A protein surface that mixes exposed leucines with arginines poses an awkward chemical problem: a binder has to cover the greasy patches without burying the charges next door unpaired. The site here, on a CBS domain-containing protein from Actinomycetota, is such a surface, and the binder is a nanobody.

Target sequence: MATIGDVMTKDVVTLSSDSTVSDAAQVMVQGGFGSVIVVHGRILLGILTERDVLRAAASEEDLRSASVERWMTPDPDTSGPDLDTEEAAGLMLSRGYRHLPVVVDGDLVGMASLRDVLSARIARR

Starting nanobody: QVQLVESGGGLVQAGGSLRLSCAASGFTFDIILLAWFRRAPGKEREFVAAIDYDTGVTFYTDSVKGRFTISRDHAKNTVSLQMNSLRPEDTAVYYCAAIGEHPLSDELERYWGQGTRVTVSA

The two are predicted to dock like this:
Amino acid sequence: MATIGDVMTKDVVTLSSDSTVSDAAQVMVQGGFGSVIVVHGRILLGILTERDVLRAAASEEDLRSASVERWMTPDPDTSGPDLDTEEAAGLMLSRGYRHLPVVVDGDLVGMASLRDVLSARIARR
Amino acid sequence: QVQLVESGGGLVQAGGSLRLSCAASGFTFDIILLAWFRRAPGKEREFVAAIDYDTGVTFYTDSVKGRFTISRDHAKNTVSLQMNSLRPEDTAVYYCAAIGEHPLSDELERYWGQGTRVTVSA
């Protein structure tokens, strides 16, 4: 009944592919996020997490010049907006995903959390 | 340490029923779901059913909806899967799982039992 498009957050905080790991850390701290989506224009490229930032810091690389592209997980699994929320939950639970980026023809259009998908009763912006 | 022990598997004829049970212990504060997964011969482990740890809201994959019921006894820290109208394609090793959030990752933490075998004969 409900689709991923019905429950996803449309105002996704992103970073451009030419951003640094320091930029990512700043966004995470200021927004309270555990991850950030990396894009080129509207095209989804990857996801960078707090653990990725920690790994980069542990490598002794200067985070102010370290590329998010180098440290991100590239080509994450995604969904289209028409996927049923029950199917989405199955996918996320089977693969271990907390968040599922939503794309149309490679363009990032939203993000759904496992909580969003499980609730199915709450529309999110 | 999280420990999950499944029981109740066995051989049953198509159309029959089985009840699986899972005793769970050692949970941390961050567990969000209790769940059942299954792995059929030659296939990947797939989601079957889940129950929200706090609210009790249930969730099922399409192929089992209406036939399987997940339930929990919070006082006994057990989760059960009542499987009715069984079909040969339900043949699999069934795994109990506890699902939590990893604080430093965009991944779920998944804790697995050793599994219990269910065989549904035609």

All structures and binding effects described here come from prediction rather than measurement. Numbering runs sequentially along each chain, not by an antibody scheme. Each variant is made from the working design, the best one so far.

## Position 105 in CDR3

The S105I variant is predicted to bind about as well as the starting design. The backbone hydrogen bond to target Arg98 survives, and isoleucine adds contact with target Arg51 to no clear benefit. Ser105 stays.

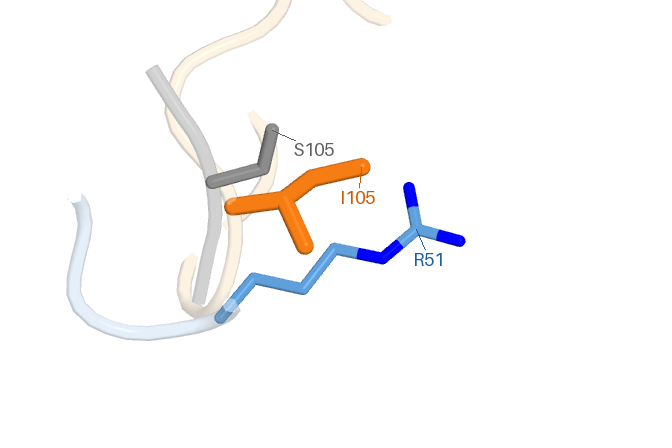
S105I beside target Arg51, with the old side chain gray, the new one orange and the target blue. Each close-up shows one of several predicted models, with close polar atoms joined by dashes; only those that persist from model to model count as bonds in the text.

## Positions 33, 105 and 106

Predicted affinity after L33Y, S105T and D106S falls below that of the working design. Originally, Leu33 rests on target Leu93 and Leu118, while Ser105 and Asp106 hydrogen-bond to target Arg98 and His99, respectively. The variant cannot be placed reliably, so the cause is unclear.

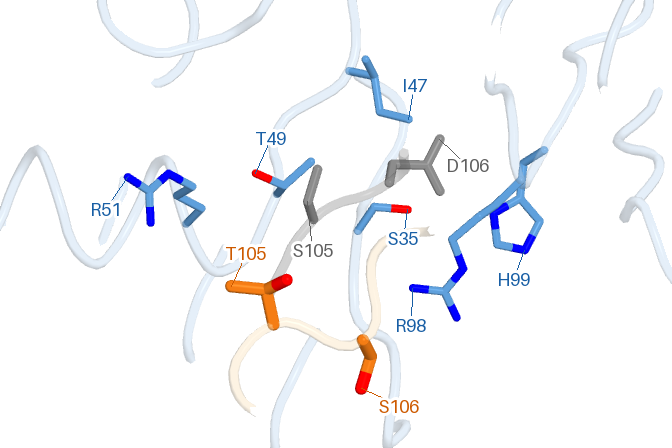
D106S and S105T, overlaid on the earlier pose near target Arg51, Arg98 and His99.

## A longer acid in CDR2

In this binder, D52E makes little difference to modelled binding. Asp52 forms a salt bridge with target Arg115, whereas glutamate only grazes target Ile122. That bridge therefore looks dispensable, though Asp52 is retained.

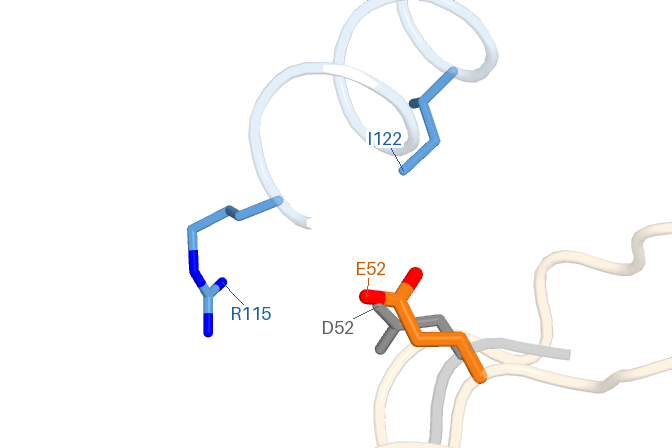
D52E with target Arg115 and Ile122.

## Three polar changes in CDR3

With S105K, D106S and R110K, computed binding goes down. The original residues hydrogen-bond to target Arg98, His99 and Ser94, respectively, and no trustworthy model shows what replaces those bonds. Both variants containing D106S have lost ground, but neither isolates it.

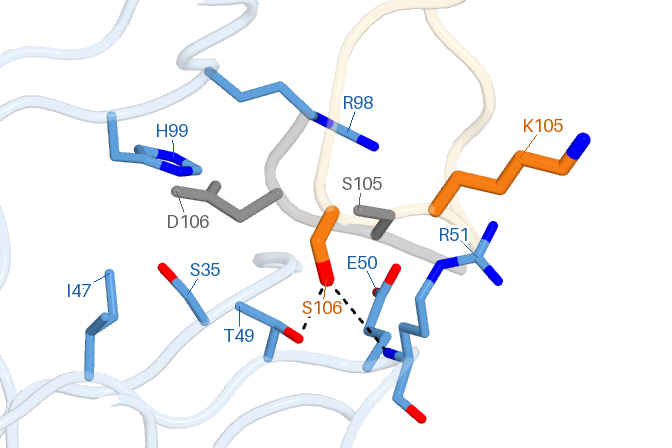
D106S and S105K near target Glu50, Arg51, Arg98 and His99.

## Rearranging CDR3's charges

Applied to the working design, H102E, L104G and E107R together favor predicted binding. His102 has a backbone hydrogen bond to target Arg98; Glu102 instead forms a salt bridge with target Arg51. Gly104 preserves leucine's backbone bond to that arginine, and the binder's Pro103 gains another.

Where Glu107 scarcely reaches the target, Arg107 hydrogen-bonds to the backbone of target Arg95 and Gly96 and lies against Gly96 and Tyr97. Better charge pairing and added hydrogen bonds plausibly both help. All three substitutions carry forward.

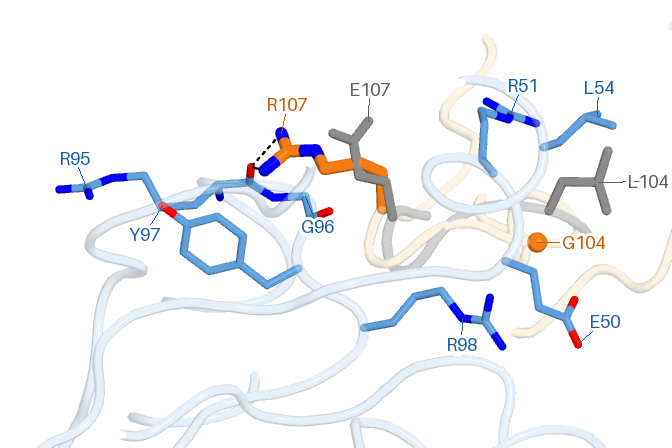
E107R and L104G with target Arg51, Arg95, Gly96 and Tyr97.

## A shorter side chain at 108

L108V seems to diminish affinity in the model. Leu108 nestles among target Leu93, Gly96, Tyr97, Arg98 and Leu114. Valine keeps the backbone bond to Gly96 but loses Leu93, Tyr97 and Leu114, probably because it is too short. Leucine stays.

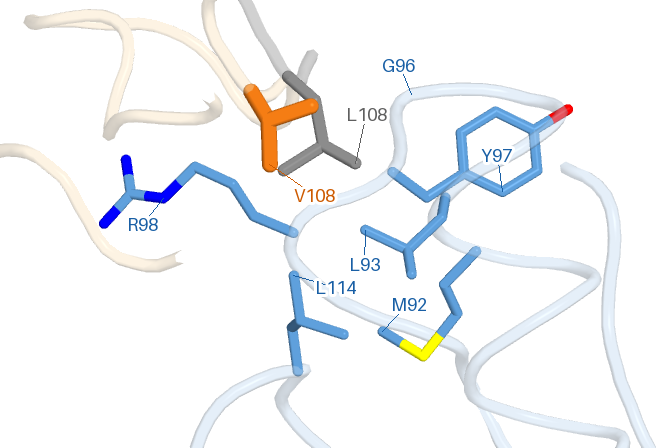
L108V among target Leu93, Gly96, Tyr97, Arg98 and Leu114.

## An aromatic ring at 110

The R110Y variant, set against the working design, is a stronger predicted binder. Arg110 hydrogen-bonds to the backbone of target Leu93 and Ser94; tyrosine bonds to that of Leu93 and Gly96. Both lie against Gly96, where a flat, less flexible ring may fit better. Tyr110 is adopted.

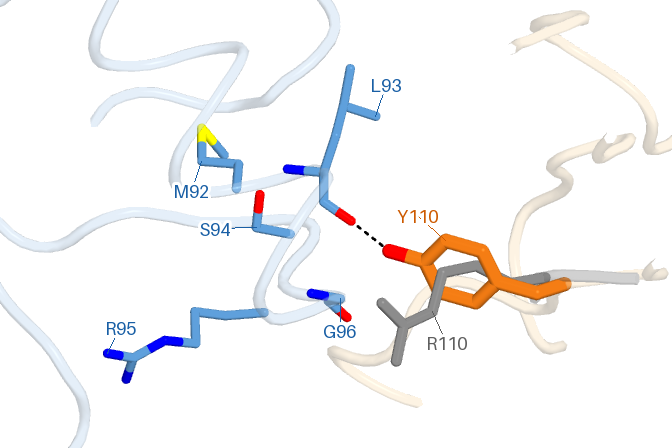
R110Y beside target Leu93, Ser94 and Gly96.

## Trimming position 57

Computed affinity after V57A stands about level with that of the working design. Valine touches target Arg121 and Ile122, while alanine reaches only Ile122, suggesting that the lost contact is worth little. Val57 remains.

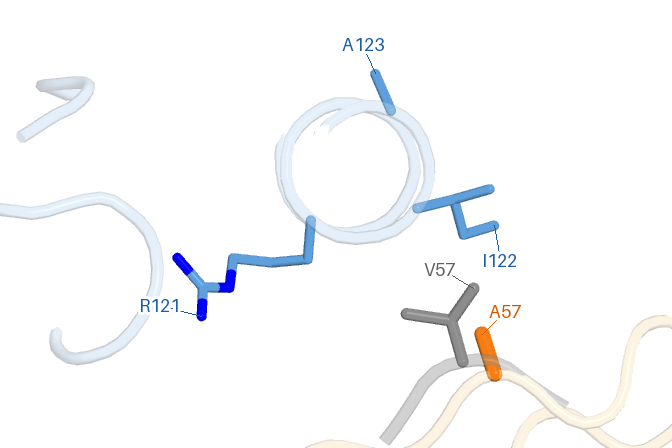
V57A near target Arg121 and Ile122.

## Positions 59, 106 and 108

In this binder, F59Y, D106I and L108T sharply reduce predicted binding, and no convincing complex emerges. Phe59 had covered target Leu118 and Arg121. Isoleucine cannot make Asp106's side-chain hydrogen bond to target His99, and threonine is shorter and more polar than Leu108. Any of the three could contribute.

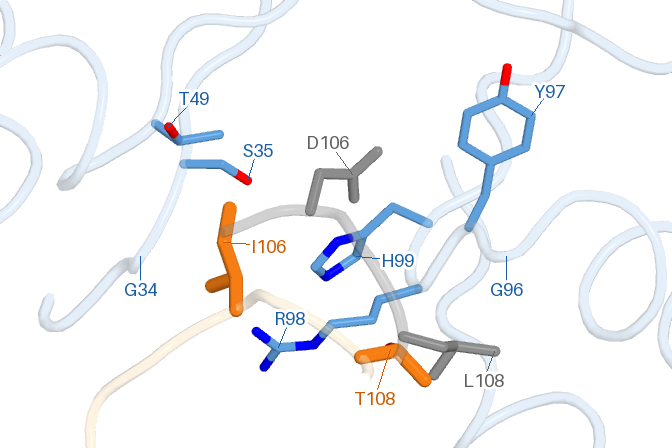
D106I and L108T, overlaid on the earlier pose near target Gly96, Tyr97, Arg98 and His99.

## Positions 57, 106 and 107

With V57A, D106N and R107E, modelled binding goes down. Ala57 again loses target Arg121. Asn106 keeps its bonds to the target backbone but drops the one to the His99 side chain, and Glu107 gives up arginine's hold on target Arg95 and Tyr97. Since V57A alone is neutral, the CDR3 changes are the likelier causes.

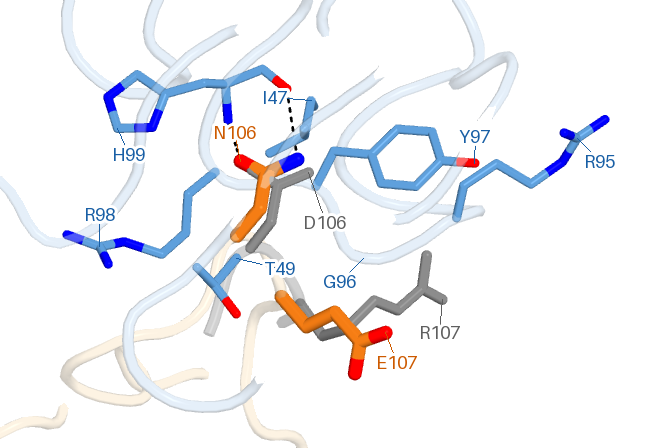
D106N and R107E with target Arg95, Tyr97, Arg98 and His99.

## Reversing the charge at 102

Applied to the working design, E102R is predicted to disfavor binding. The backbone bond to target Arg98 persists, but the salt bridge with target Arg51 gives way to two neighboring positive charges, which probably repel. Glu102 stays.

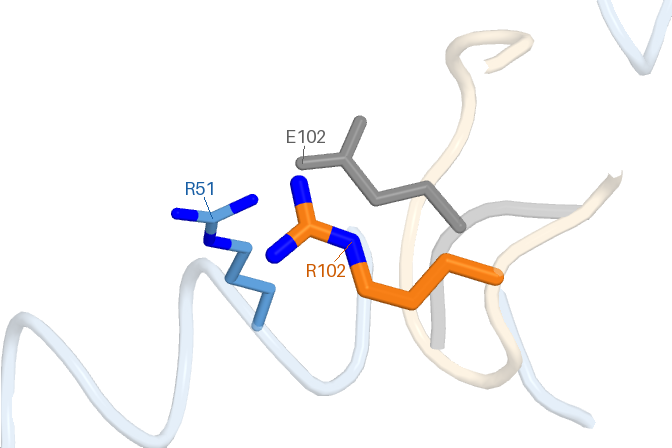
E102R beside target Arg51.

## An aromatic ring at 107

R107Y seems to diminish computed affinity. Tyrosine still leans on target Tyr97, but lacks arginine's contact with target Gly96 and its hydrogen bond to the Arg95 backbone. Glutamate also misses that bond, suggesting a need for a long hydrogen-bond donor. Arg107 is kept.

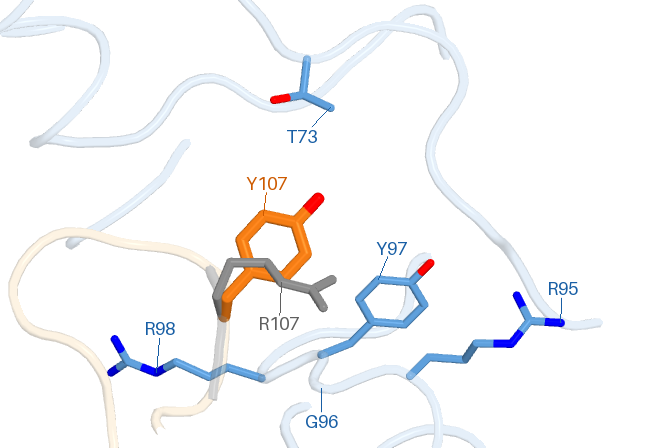
R107Y near target Arg95, Gly96 and Tyr97.

## Glycine for proline

The P103G variant is a weaker predicted binder than the working design. Proline's backbone bond to target Arg51 disappears, as does the salt bridge from the neighboring Glu102, and glycine merely brushes target Arg98. The rigid proline, which stays, may hold the loop in shape for both interactions.

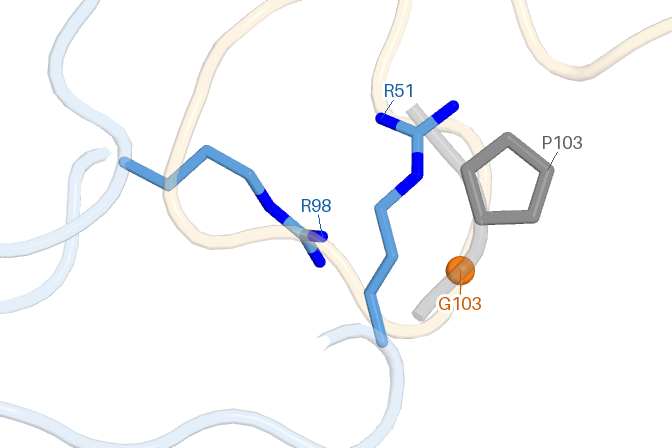
P103G with target Arg51 and Arg98.

## Positions 57, 107 and 108

Expected affinity after V57W, R107I and L108V stands far below that of the working design. There is no dependable structure to explain it. However, L108V is already unfavorable alone, and isoleucine cannot reproduce Arg107's bond to target Arg95. How tryptophan fares near target Arg121 and Ile122 is unknown.

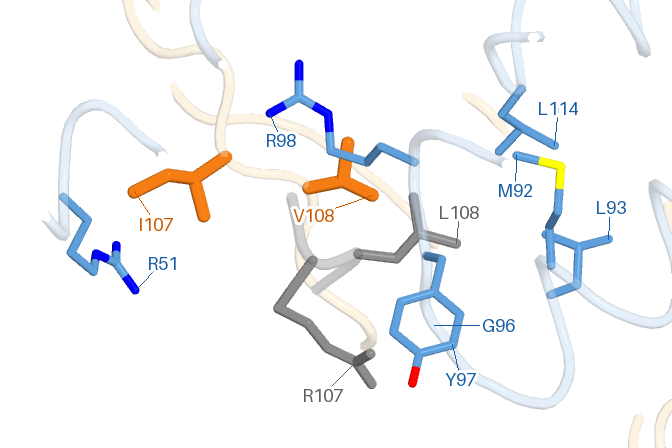
L108V and R107I, overlaid on the earlier pose near target Leu93, Gly96, Tyr97 and Leu114.

## Three larger side chains

In this binder, A50F, V57L and G104E greatly reduce predicted binding. Unlike the small Ala50, Phe50 presses on target Leu93 and Leu118, but the binder's Leu33 and Phe59 lose Leu118, and its Phe47 loses target Gly90. Leu57 keeps valine's partners.

Glu104 retains the backbone bond to target Arg51 and adds one to target Glu50, itself an acid. Crowding or charge repulsion could be responsible, and this variant cannot separate them.

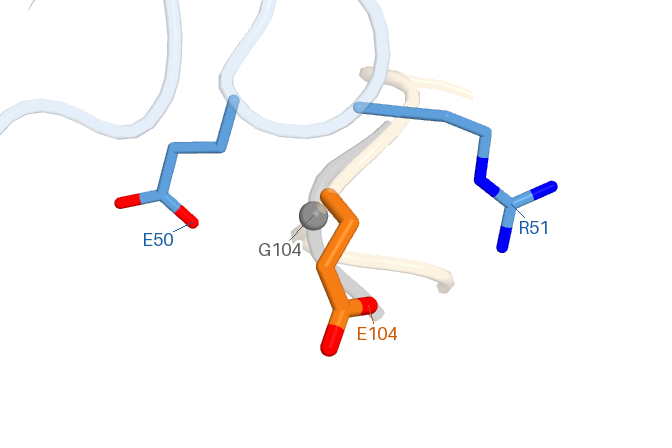
G104E beside target Glu50 and Arg51.

## A charge in CDR1

With L33K, computed binding drops steeply. Leucine spans target Leu93 and Leu118, while lysine retains only Leu118. Placing a charge against this hydrophobic patch probably strips it of water with little in return. Leu33 is retained.

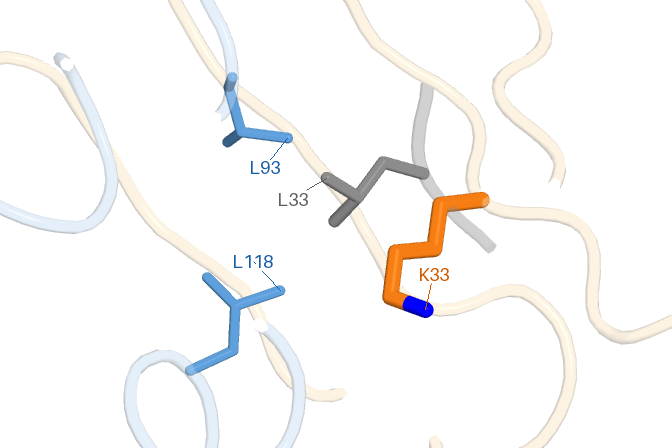
L33K with target Leu93 and Leu118.

## The base of CDR3

Applied to the working design, I99V favors modelled binding. The binder's Ile99 hardly meets target Leu93, yet the smaller valine settles against it. Elsewhere, Thr58 gains a backbone hydrogen bond to target Arg121 and Phe59 reaches target Glu86, suggesting a small shift in how the nanobody sits. Val99 carries forward.

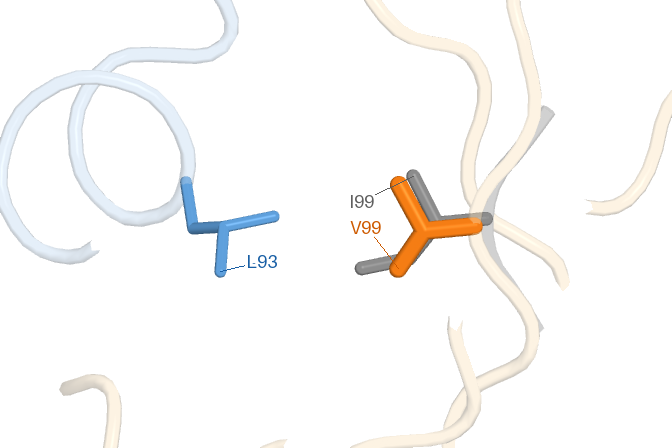
I99V beside target Leu93.

## One change in each CDR

L33V, V57A and E101Y together seem to enhance predicted affinity. Val33 still covers target Leu93 and Leu118, and Ala57 keeps target Arg121 but loses Ile122. Tyr101 gives up glutamate's salt bridges to target Arg98 and Arg115, staying against the former and hydrogen-bonding to the latter's backbone. The binder's Ile32 also gains contact with Arg115. No single substitution can take the credit, and all three are kept.

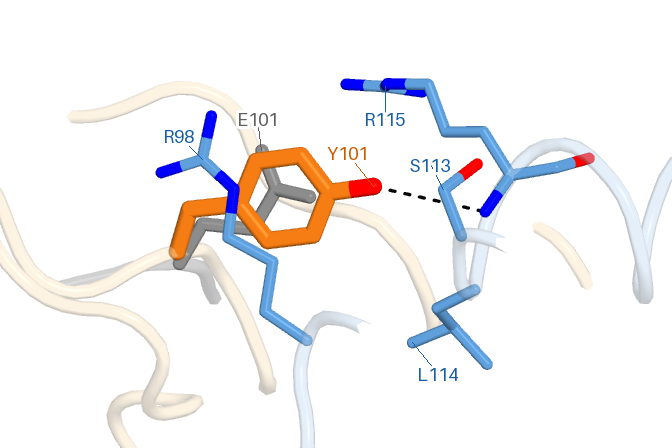
E101Y with target Arg98, Leu114 and Arg115.

## What this target wants

The best design overall carries L33V, V57A, I99V, E101Y, H102E, L104G, E107R and R110Y, and is predicted to bind far better than the starting nanobody.

Final sequence: QVQLVESGGGLVQAGGSLRLSCAASGFTFDIIVLAWFRRAPGKEREFVAAIDYDTGATFYTDSVKGRFTISRDHAKNTVSLQMNSLRPEDTAVYYCAAVGYEPGSDRLEYYWGQGTRVTVSA

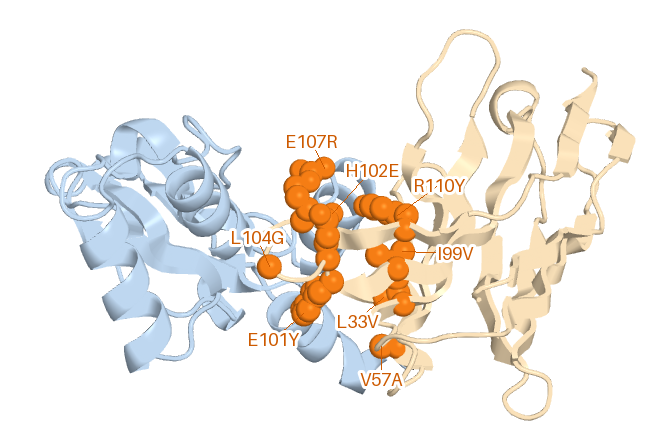
The final complex, with the target pale blue, the binder pale orange and the substituted side chains as orange spheres.

The predictions favor a nonpolar cover for target Leu93, Leu114 and Leu118. The binder supplies it through leucine or valine at 33, valine at 99, phenylalanines at 37, 47 and 59, and the full reach of Leu108.

Around that core, they favor hydrogen bonds to the target's backbone from Arg107 and Tyr110, and an acid at 102 facing target Arg51, supported by Pro103. Asp106, which bonds to target His99, also looks worth keeping, although it is never changed alone. Binder positions 52, 57 and 105 each tolerate the single substitution tried.

The changes to avoid, by these predictions, are lysine at 33, a positive charge at 102, glycine at 103, replacing the arginine at 107 and shortening the leucine at 108.